User: How does a nanobody grip a helical surface where acidic side chains lie right beside greasy ones? The target is a Roadblock/LC7 domain-containing protein from Nonomuraea.

Target sequence: MDNLKQGALGIDLMISELVDADPGITHAAVISTDGRPLATTLHLAPGRAELLASYACELLKLAWGAATGFNAGSAHQVMIEMGGGVLITQTINDHLGLAVLADPECDLGNVAWHITHVANEVRQTVTPDVQKALHATRFR

Starting nanobody: QVQLQESGGGLVQAGGSLRLSCAVSGIIFSSSRMYWYRQAPGKQRELVAIIGYSGKTFYADSAKGRFTISRDNTKNTVYLQMDNLKPEDTAVYYCNAFYDGRQYWGQGTQVTVSS

Predicted structure:
Amino acid sequence: MDNLKQGALGIDLMISELVDADPGITHAAVISTDGRPLATTLHLAPGRAELLASYACELLKLAWGAATGFNAGSAHQVMIEMGGGVLITQTINDHLGLAVLADPECDLGNVAWHITHVANEVRQTVTPDVQKALHATRFR
Amino acid sequence: QVQLQESGGGLVQAGGSLRLSCAVSGIIFSSSRMYWYRQAPGKQRELVAIIGYSGKTFYADSAKGRFTISRDNTKNTVYLQMDNLKPEDTAVYYCNAFYDGRQYWGQGTQVTVSS
Repeated sequence: MDNLKQGALGIDLMISELVDADPGITHAAVISTDGRPLATTLHLAPGRAELLASYACELLKLAWGAATGFNAGSAHQVMIEMGGGVLITQTINDHLGLAVLADPECDLGNVAWHITHVANEVRQTVTPDVQKALHATRFR
Repeated sequence: QVQLQESGGGLVQAGGSLRLSCAVSGIIFSSSRMYWYRQAPGKQRELVAIIGYSGKTFYADSAKGRFTISRDNTKNTVYLQMDNLKPEDTAVYYCNAFYDGRQYWGQGTQVTVSS
């Protein structure tokens, strides 16, 4: 628990630096594929973090379904461009995703690059044991 | 081409201190996150501390309050100051860099804390 929980807390550092590194990124979260926020840069009411995680989870589920339905391998990333911003979700592994909110004026190439690299780092840093501990302890 | 070289390990009495160093070459050090891990005989490798490229730090519970991670971007070096050492801290300590989507590992340095 202790070692695994602390590995999960190190994820907070990684997503905090993601937001710092790209001026177009406003918020980031690591989410469970069951729809729970596991780490977030949001400092708002817990309901905002849960809303972000819920949408990111459903988007990734649809993306996985599309990849399967078209025999196209695995789903990696979903992007929604909105009038007031961009929501990007990136697969980390079977249990985790990275969700990012960005400004409508962001450099999408830079944002996508940063998201992909942080997602890869989280995937390589979080072992299966840490992943299970995150799921079991952080948010019920 | 990328090289991480740990140093500063050795034998120390319980309650003592050691300072580990990891010299890094072949990457843009100021853009890397740096990690210290350790592995005791018969146990899994475990995270000890992280220092980000922004200077933000994270410590495992076993290290919190006793260990300090720091970096010197002018020397491309990350440090782990270990104080109030305990026999349970005996392990091989590994430096790890994450840069441009890849991990790089040092060879490790042995730390032995005698009672």

Reply: It has to cover the hydrocarbon while leaving the carboxylates hydrogen-bond partners or access to water. Here the target's Leu9, Leu13 and Met14 share the surface with its Glu17, Asp20 and Glu121. All structures and binding effects discussed are inferred by computation, not observed. Numbering runs sequentially along each chain, without an antibody scheme.

User: What comes of changing the binder's tyrosine 35 to valine, in CDR1?

Reply: The replacement is predicted to be severely damaging. Tyr35 rests against the target's Met14 and hydrogen-bonds to Glu121, whereas the valine variant has no reliable docking arrangement. Valine probably lacks both the reach and the hydroxyl for this job, so the starting sequence remains the working design.

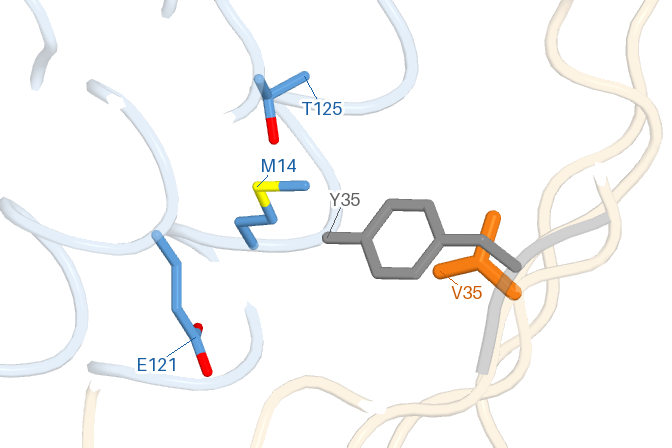
Tyrosine 35 to valine near the target's Met14, Glu121 and Thr125, with the old side chain gray, the new one orange and target residues blue. Here and below, any dashes link polar atoms that lie close in one sampled model; the discussion ignores those that don't recur across predictions.

User: How about arginine 33 to tyrosine, lysine 56 to arginine, phenylalanine 58 to alanine and phenylalanine 98 to leucine together?

Reply: This variant underperforms badly in silico. Tyr33 hydrogen-bonds to the target's Glu17 but gives up arginine's salt bridges to Glu17 and Glu121. Arg56 keeps a salt bridge to Asp20, Ala58 touches only Leu9, and Leu98 retains phenylalanine's partners. The binder also shifts, breaking Tyr35's bond to Glu121. No single replacement can be blamed.

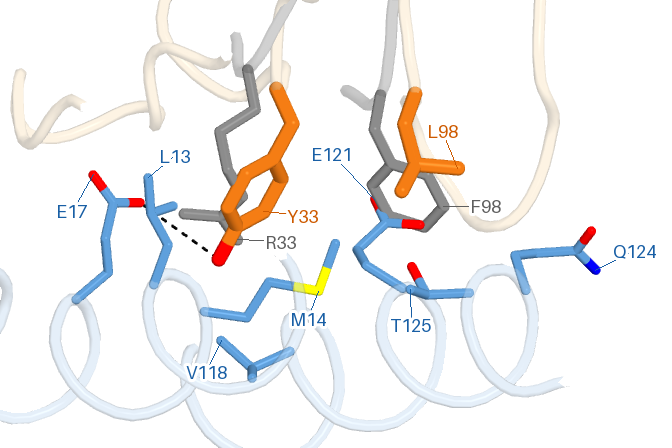
Arginine 33 to tyrosine and phenylalanine 98 to leucine, with target residues including Met14, Glu17, Glu121 and Gln124.

User: And arginine 33 to methionine alone?

Reply: Expect a much weaker binder, with no dependable model of the complex. Arg33 lies against the target's Met14 while pairing with both glutamates. Methionine is long and flexible but uncharged, and apparently offers too little in exchange.

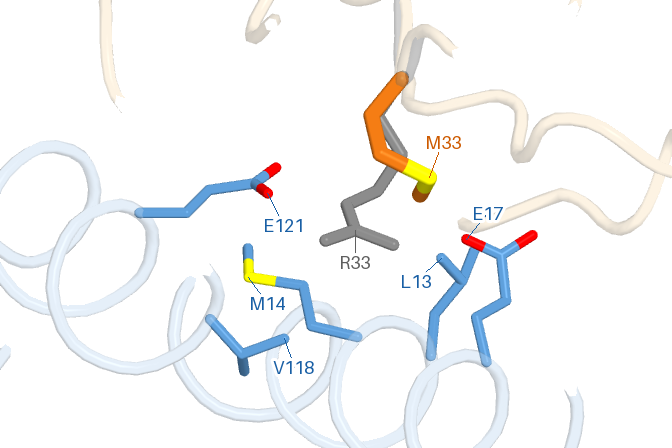
Arginine 33 to methionine, overlaid on the earlier design's pose near the target's Met14, Glu17 and Glu121.

User: What about tyrosine 35 to leucine?

Reply: It too is predicted to be highly damaging, and the binder finds no settled position. Leucine is longer than valine but still cannot hydrogen-bond to the target's Glu121, suggesting that aliphatic bulk does not substitute for the phenol.

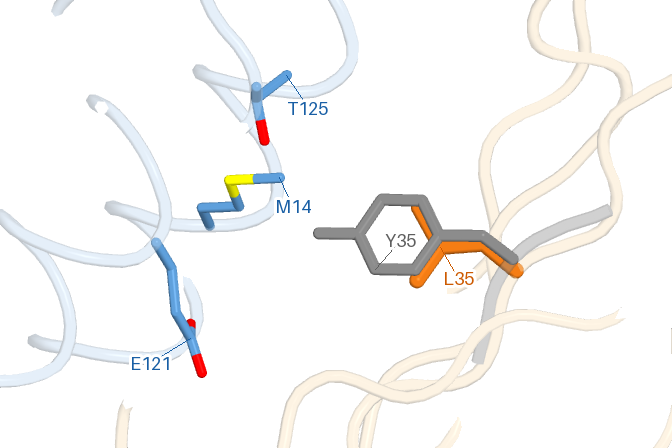
Tyrosine 35 to leucine beside the target's Met14, Glu121 and Thr125.

User: Suppose we combine glycine 52 to valine, tyrosine 53 to leucine, serine 54 to lysine and phenylalanine 98 to proline?

Reply: The variant is expected to be a far weaker binder, with no trustworthy placement. In the working design, CDR2 hugs the target's Glu17: Gly52 grazes it, and Tyr53 and Ser54 hydrogen-bond to it through their backbones. Remodelling that stretch could disrupt the fit, though the simultaneous CDR3 change leaves the cause open.

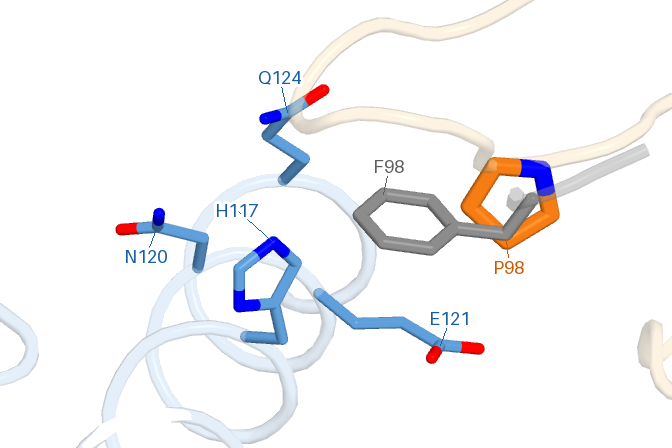
Phenylalanine 98 to proline, superimposed on the earlier design's pose near the target's His117, Glu121 and Gln124.

User: What does phenylalanine 98 to proline do by itself?

Reply: It is predicted to be tolerated, leaving the working design unchanged. Phe98 leans on the target's Glu121 and Gln124. Proline keeps only Glu121, while the binder's Gln103 gains a hydrogen bond to Gln124. The ring seems dispensable, which points to the CDR2 replacements as the previous variant's problem.

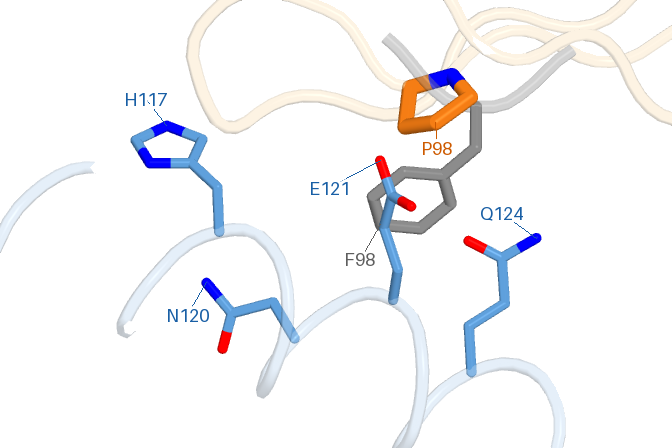
Phenylalanine 98 to proline with the target's His117, Asn120, Glu121 and Gln124.

User: And threonine 57 to proline, in CDR2?

Reply: It performs about equally in silico and is not adopted. Either residue only brushes the target's Leu13. The binder's Tyr53 loses its hydrogen bond to the Glu17 backbone, at no evident cost.

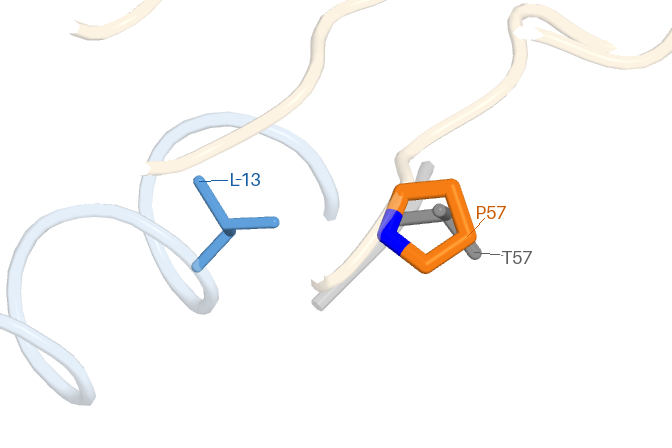
Threonine 57 to proline next to the target's Leu13.

User: How does serine 54 to tyrosine fare?

Reply: It underperforms in silico. The ring reaches the target's Asp20 and Ala21, and the backbone bond to Glu17 survives, but serine's side-chain bond to Glu17 is gone. Neighbouring Tyr53 also loses some of its hold on Glu17, so the bulk may unsettle the loop.

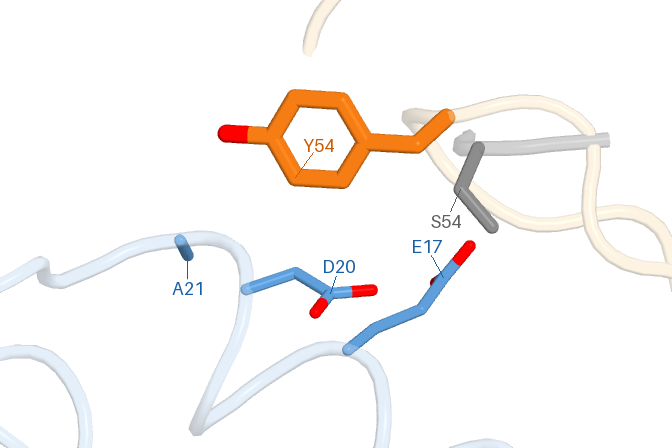
Serine 54 to tyrosine beside the target's Glu17, Asp20 and Ala21.

User: What about phenylalanine 98 to isoleucine?

Reply: This is predicted to be advantageous, and it becomes the working design. Isoleucine touches the same target residues, Glu121 and Gln124, so the contacts do not explain the gain. A compact, branched side chain may simply fit better.

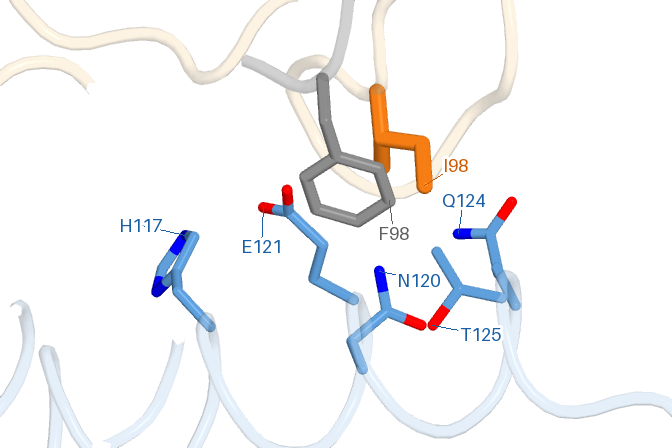
Phenylalanine 98 to isoleucine among target residues including Glu121, Gln124 and Thr125.

User: And lysine 56 to arginine alone?

Reply: The replacement is predicted to be tolerated, without benefit, so lysine stays. Both residues lie along the target's Leu13 and form a salt bridge with Asp20, although arginine merely touches Ser16 where lysine hydrogen-bonds to it. Either long cation seems to serve.

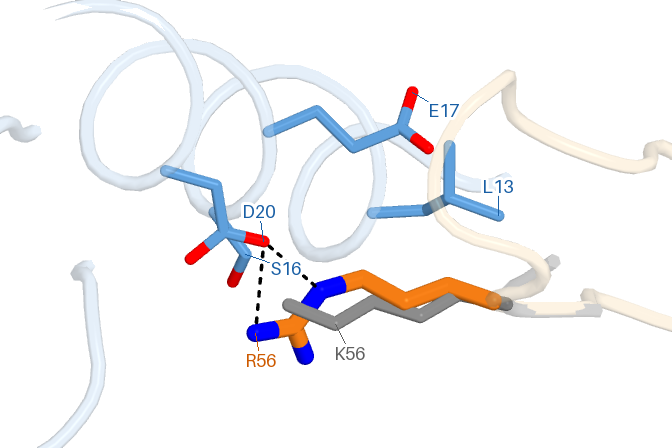
Lysine 56 to arginine with the target's Leu13, Ser16, Glu17 and Asp20.

User: What happens with phenylalanine 58 to alanine on its own?

Reply: The variant is expected to be a stronger binder and is carried forward. This CDR2 ring spans the target's Gln6, Gly7, Leu9 and Gly10, while alanine touches just Leu9. However, the binder's Leu47 and Ile50 now reach Leu9 and Tyr35 packs against Glu121, though Arg33 loses a bond to the Met14 backbone. Removing the ring may let the surrounding surface settle closer.

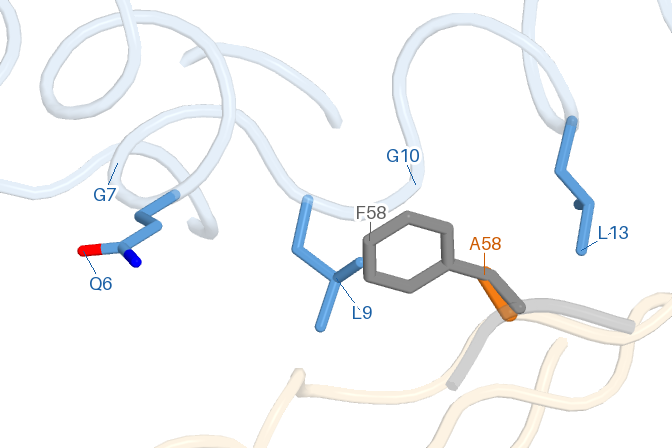
Phenylalanine 58 to alanine near target residues including Gln6, Gly7, Leu9 and Gly10.

User: What about glycine 52 to tyrosine?

Reply: It is predicted to be very damaging, and no credible complex emerges. Gly52 skims the target's Leu13 and Glu17. There may be no room for a side chain, or the loop may need glycine's flexibility. Either would also fit the earlier variant containing Val52.

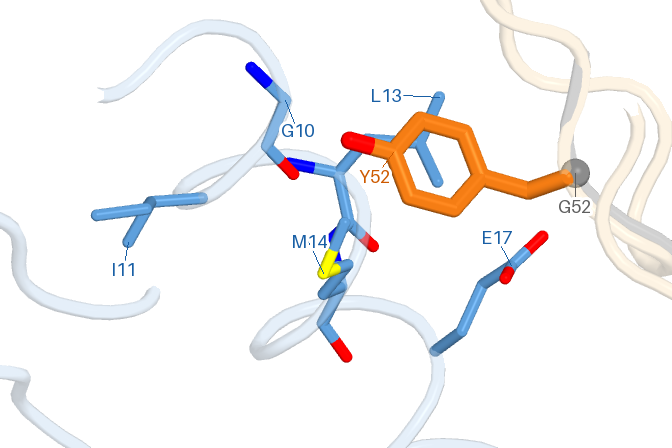
Glycine 52 to tyrosine, placed on the earlier design's pose near the target's Leu13, Met14 and Glu17.

User: And serine 54 to aspartate?

Reply: This variant underperforms sharply in silico, with no convincing docked structure. Serine hydrogen-bonds to the target's Glu17, whereas aspartate would bring negative charge close to both Glu17 and Asp20. Repulsion is the likely cause.

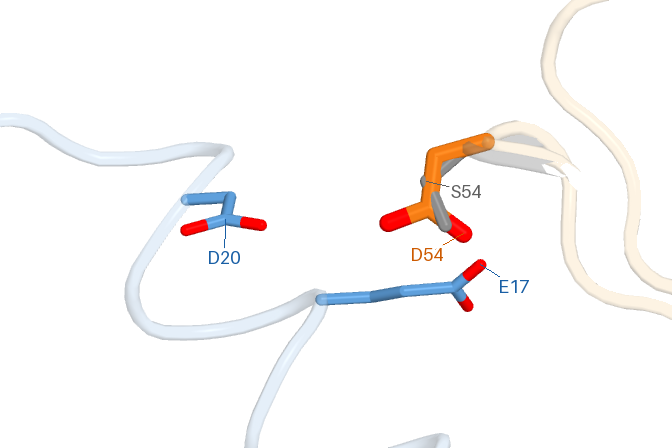
Serine 54 to aspartate beside the target's Glu17 and Asp20.

User: How about tyrosine 35 to phenylalanine, tyrosine 53 to phenylalanine, lysine 56 to leucine and isoleucine 98 to arginine?

Reply: Together they are expected to give a much weaker binder. Phe35 keeps the target's Met14 but cannot hydrogen-bond to Glu121, and Leu56 keeps Leu13 but loses Ser16 and Asp20. Phe53 adds contact with Ala21, while Arg98 trades Gln124 for a hydrogen bond to Thr125. Depriving the carboxylates of partners plausibly hurts, but the effects cannot be separated.

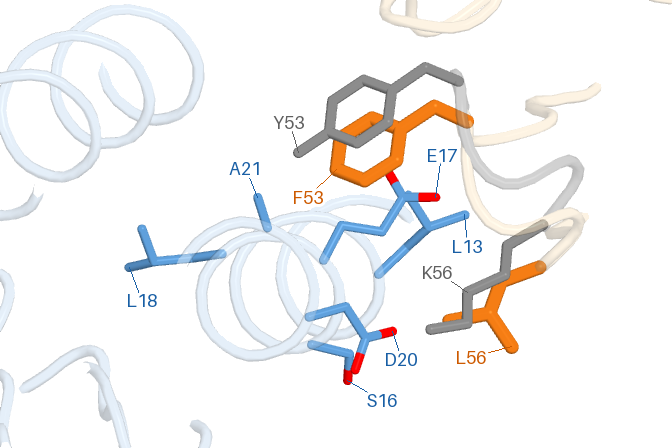
Lysine 56 to leucine and tyrosine 53 to phenylalanine, with target residues including Leu13, Glu17, Asp20 and Ala21.

User: And serine 31 to isoleucine, arginine 33 to phenylalanine, serine 54 to valine and lysine 56 to arginine?

Reply: This combination outperforms the working design in silico and takes its place. Ser31 has no steady partner, but Ile31 lies against the target's Trp113 and His117, with a backbone bond to the latter. Phe33 gives up the salt bridges and covers Leu13, Met14, Glu17 and Glu121. Val54 reaches Asp20 and Ala21, and Arg56 retains the Asp20 salt bridge while adding a backbone bond to Glu17. The binder's Tyr35 loses its packing but still hydrogen-bonds to Glu121. Broader coverage may offset the lost charge pairs, though the credit belongs to the set.

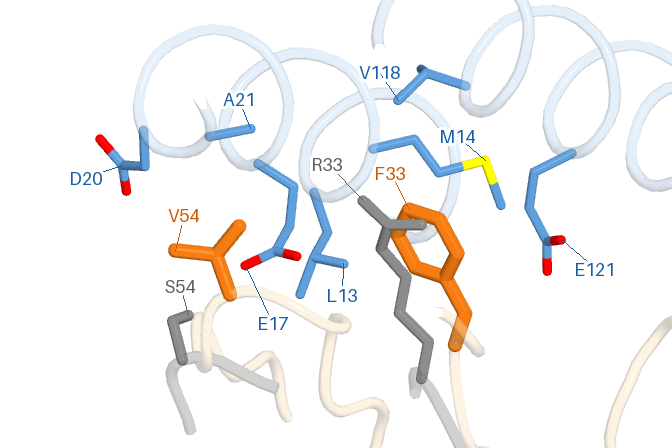
Arginine 33 to phenylalanine and serine 54 to valine, with target residues including Met14, Glu17, Asp20 and Glu121.

User: What of valine 54 to phenylalanine, glycine 55 to arginine, arginine 56 to tyrosine and tyrosine 59 to phenylalanine?

Reply: The variant is predicted to be damaging. Arg55 takes over the salt bridge to the target's Asp20, and Tyr56 hydrogen-bonds to that residue. Phe54 no longer packs against Glu17, the binder's Ala58 loses Leu13, and position 59 still hardly meets Leu9. The loop may be crowded, as suspected with Tyr54, but no replacement is isolated.

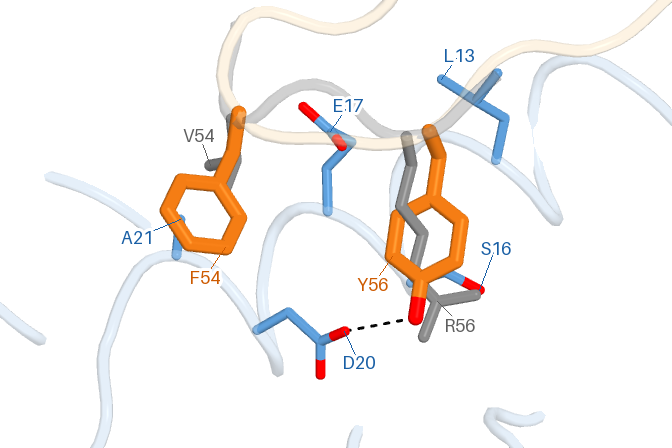
Arginine 56 to tyrosine and valine 54 to phenylalanine, with the target's Leu13, Ser16, Glu17, Asp20 and Ala21.

User: And phenylalanine 33 to leucine?

Reply: A far weaker binder is expected, with no well-defined binding mode. Leucine probably cannot match the ring's spread over the target's Leu13, Met14, Glu17 and Glu121. As with methionine, hydrophobicity alone seems insufficient.

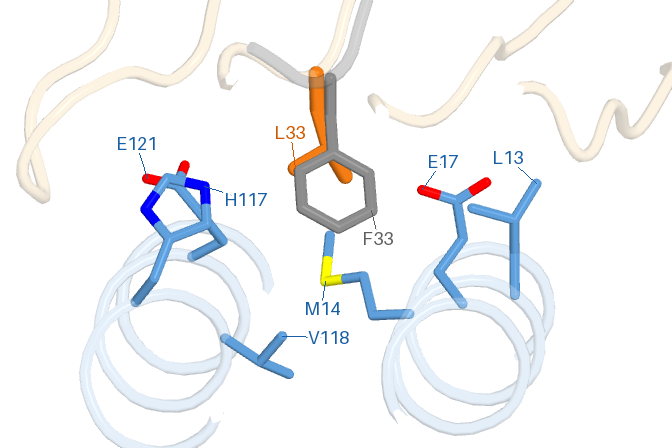
Phenylalanine 33 to leucine among target residues including Leu13, Met14, Glu17 and Glu121.

User: What about phenylalanine 33 to serine, tyrosine 35 to phenylalanine, glycine 52 to proline and tyrosine 53 to valine?

Reply: The variant underperforms heavily in silico and cannot be placed with confidence. It removes the ring at 33, the hydroxyl bonded to the target's Glu121, and the glycine. It also removes Tyr53, which in the working design touches the target's Ala21, His117 and Val118 and hydrogen-bonds to His114. Any of these losses could contribute.

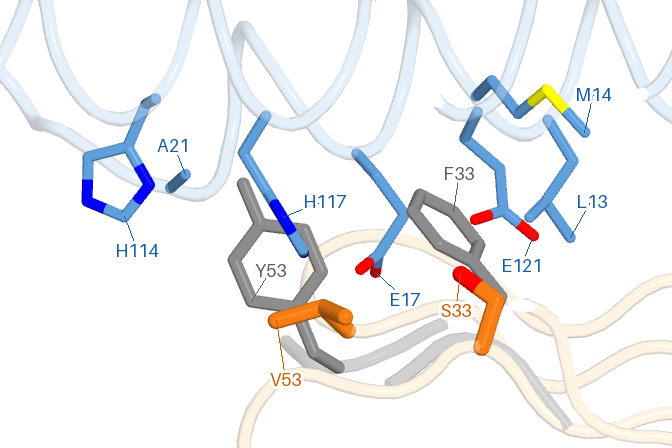
Tyrosine 53 to valine and phenylalanine 33 to serine, overlaid on the earlier design's pose near target residues including Met14, Glu17, His114 and His117.

User: Which design comes out best overall, and what does this target want?

Reply: The best carries Ile31, Phe33, Val54, Arg56, Ala58 and Ile98. It is expected to be a much stronger binder than the start, and its interface is modelled with confidence.

Final nanobody: QVQLQESGGGLVQAGGSLRLSCAVSGIIFSISFMYWYRQAPGKQRELVAIIGYVGRTAYADSAKGRFTISRDNTKNTVYLQMDNLKPEDTAVYYCNAIYDGRQYWGQGTQVTVSS

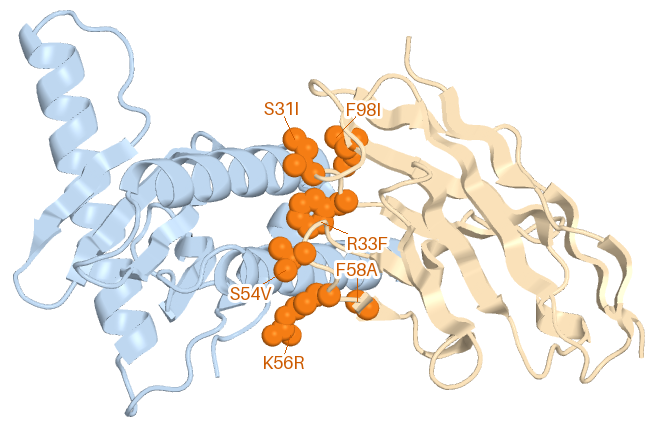
The whole final complex, with the target pale blue, the binder pale orange and side chains that differ from the start as orange spheres.

The predictions favor a CDR2 backbone that hydrogen-bonds to the target's Glu17 through positions 53 to 56, with glycine at 52, tyrosine at 53 facing His114, and a small, uncharged residue at 54. They favor lysine or arginine at 56 for Asp20, and tyrosine at 35 for Glu121.

Over the target's Leu13 and Met14, position 33 does best as phenylalanine, in company with Ile31 against Trp113 and His117. Arginine serves there in the earlier designs, while the variant containing Tyr33 fares poorly, so a ring is no guarantee. Alanine is preferred at 58 near Leu9, and isoleucine at 98 beside Glu121 and Gln124.

The predictions argue against aliphatic replacements at 33 or 35, bulk at 52, and a large ring or negative charge at 54.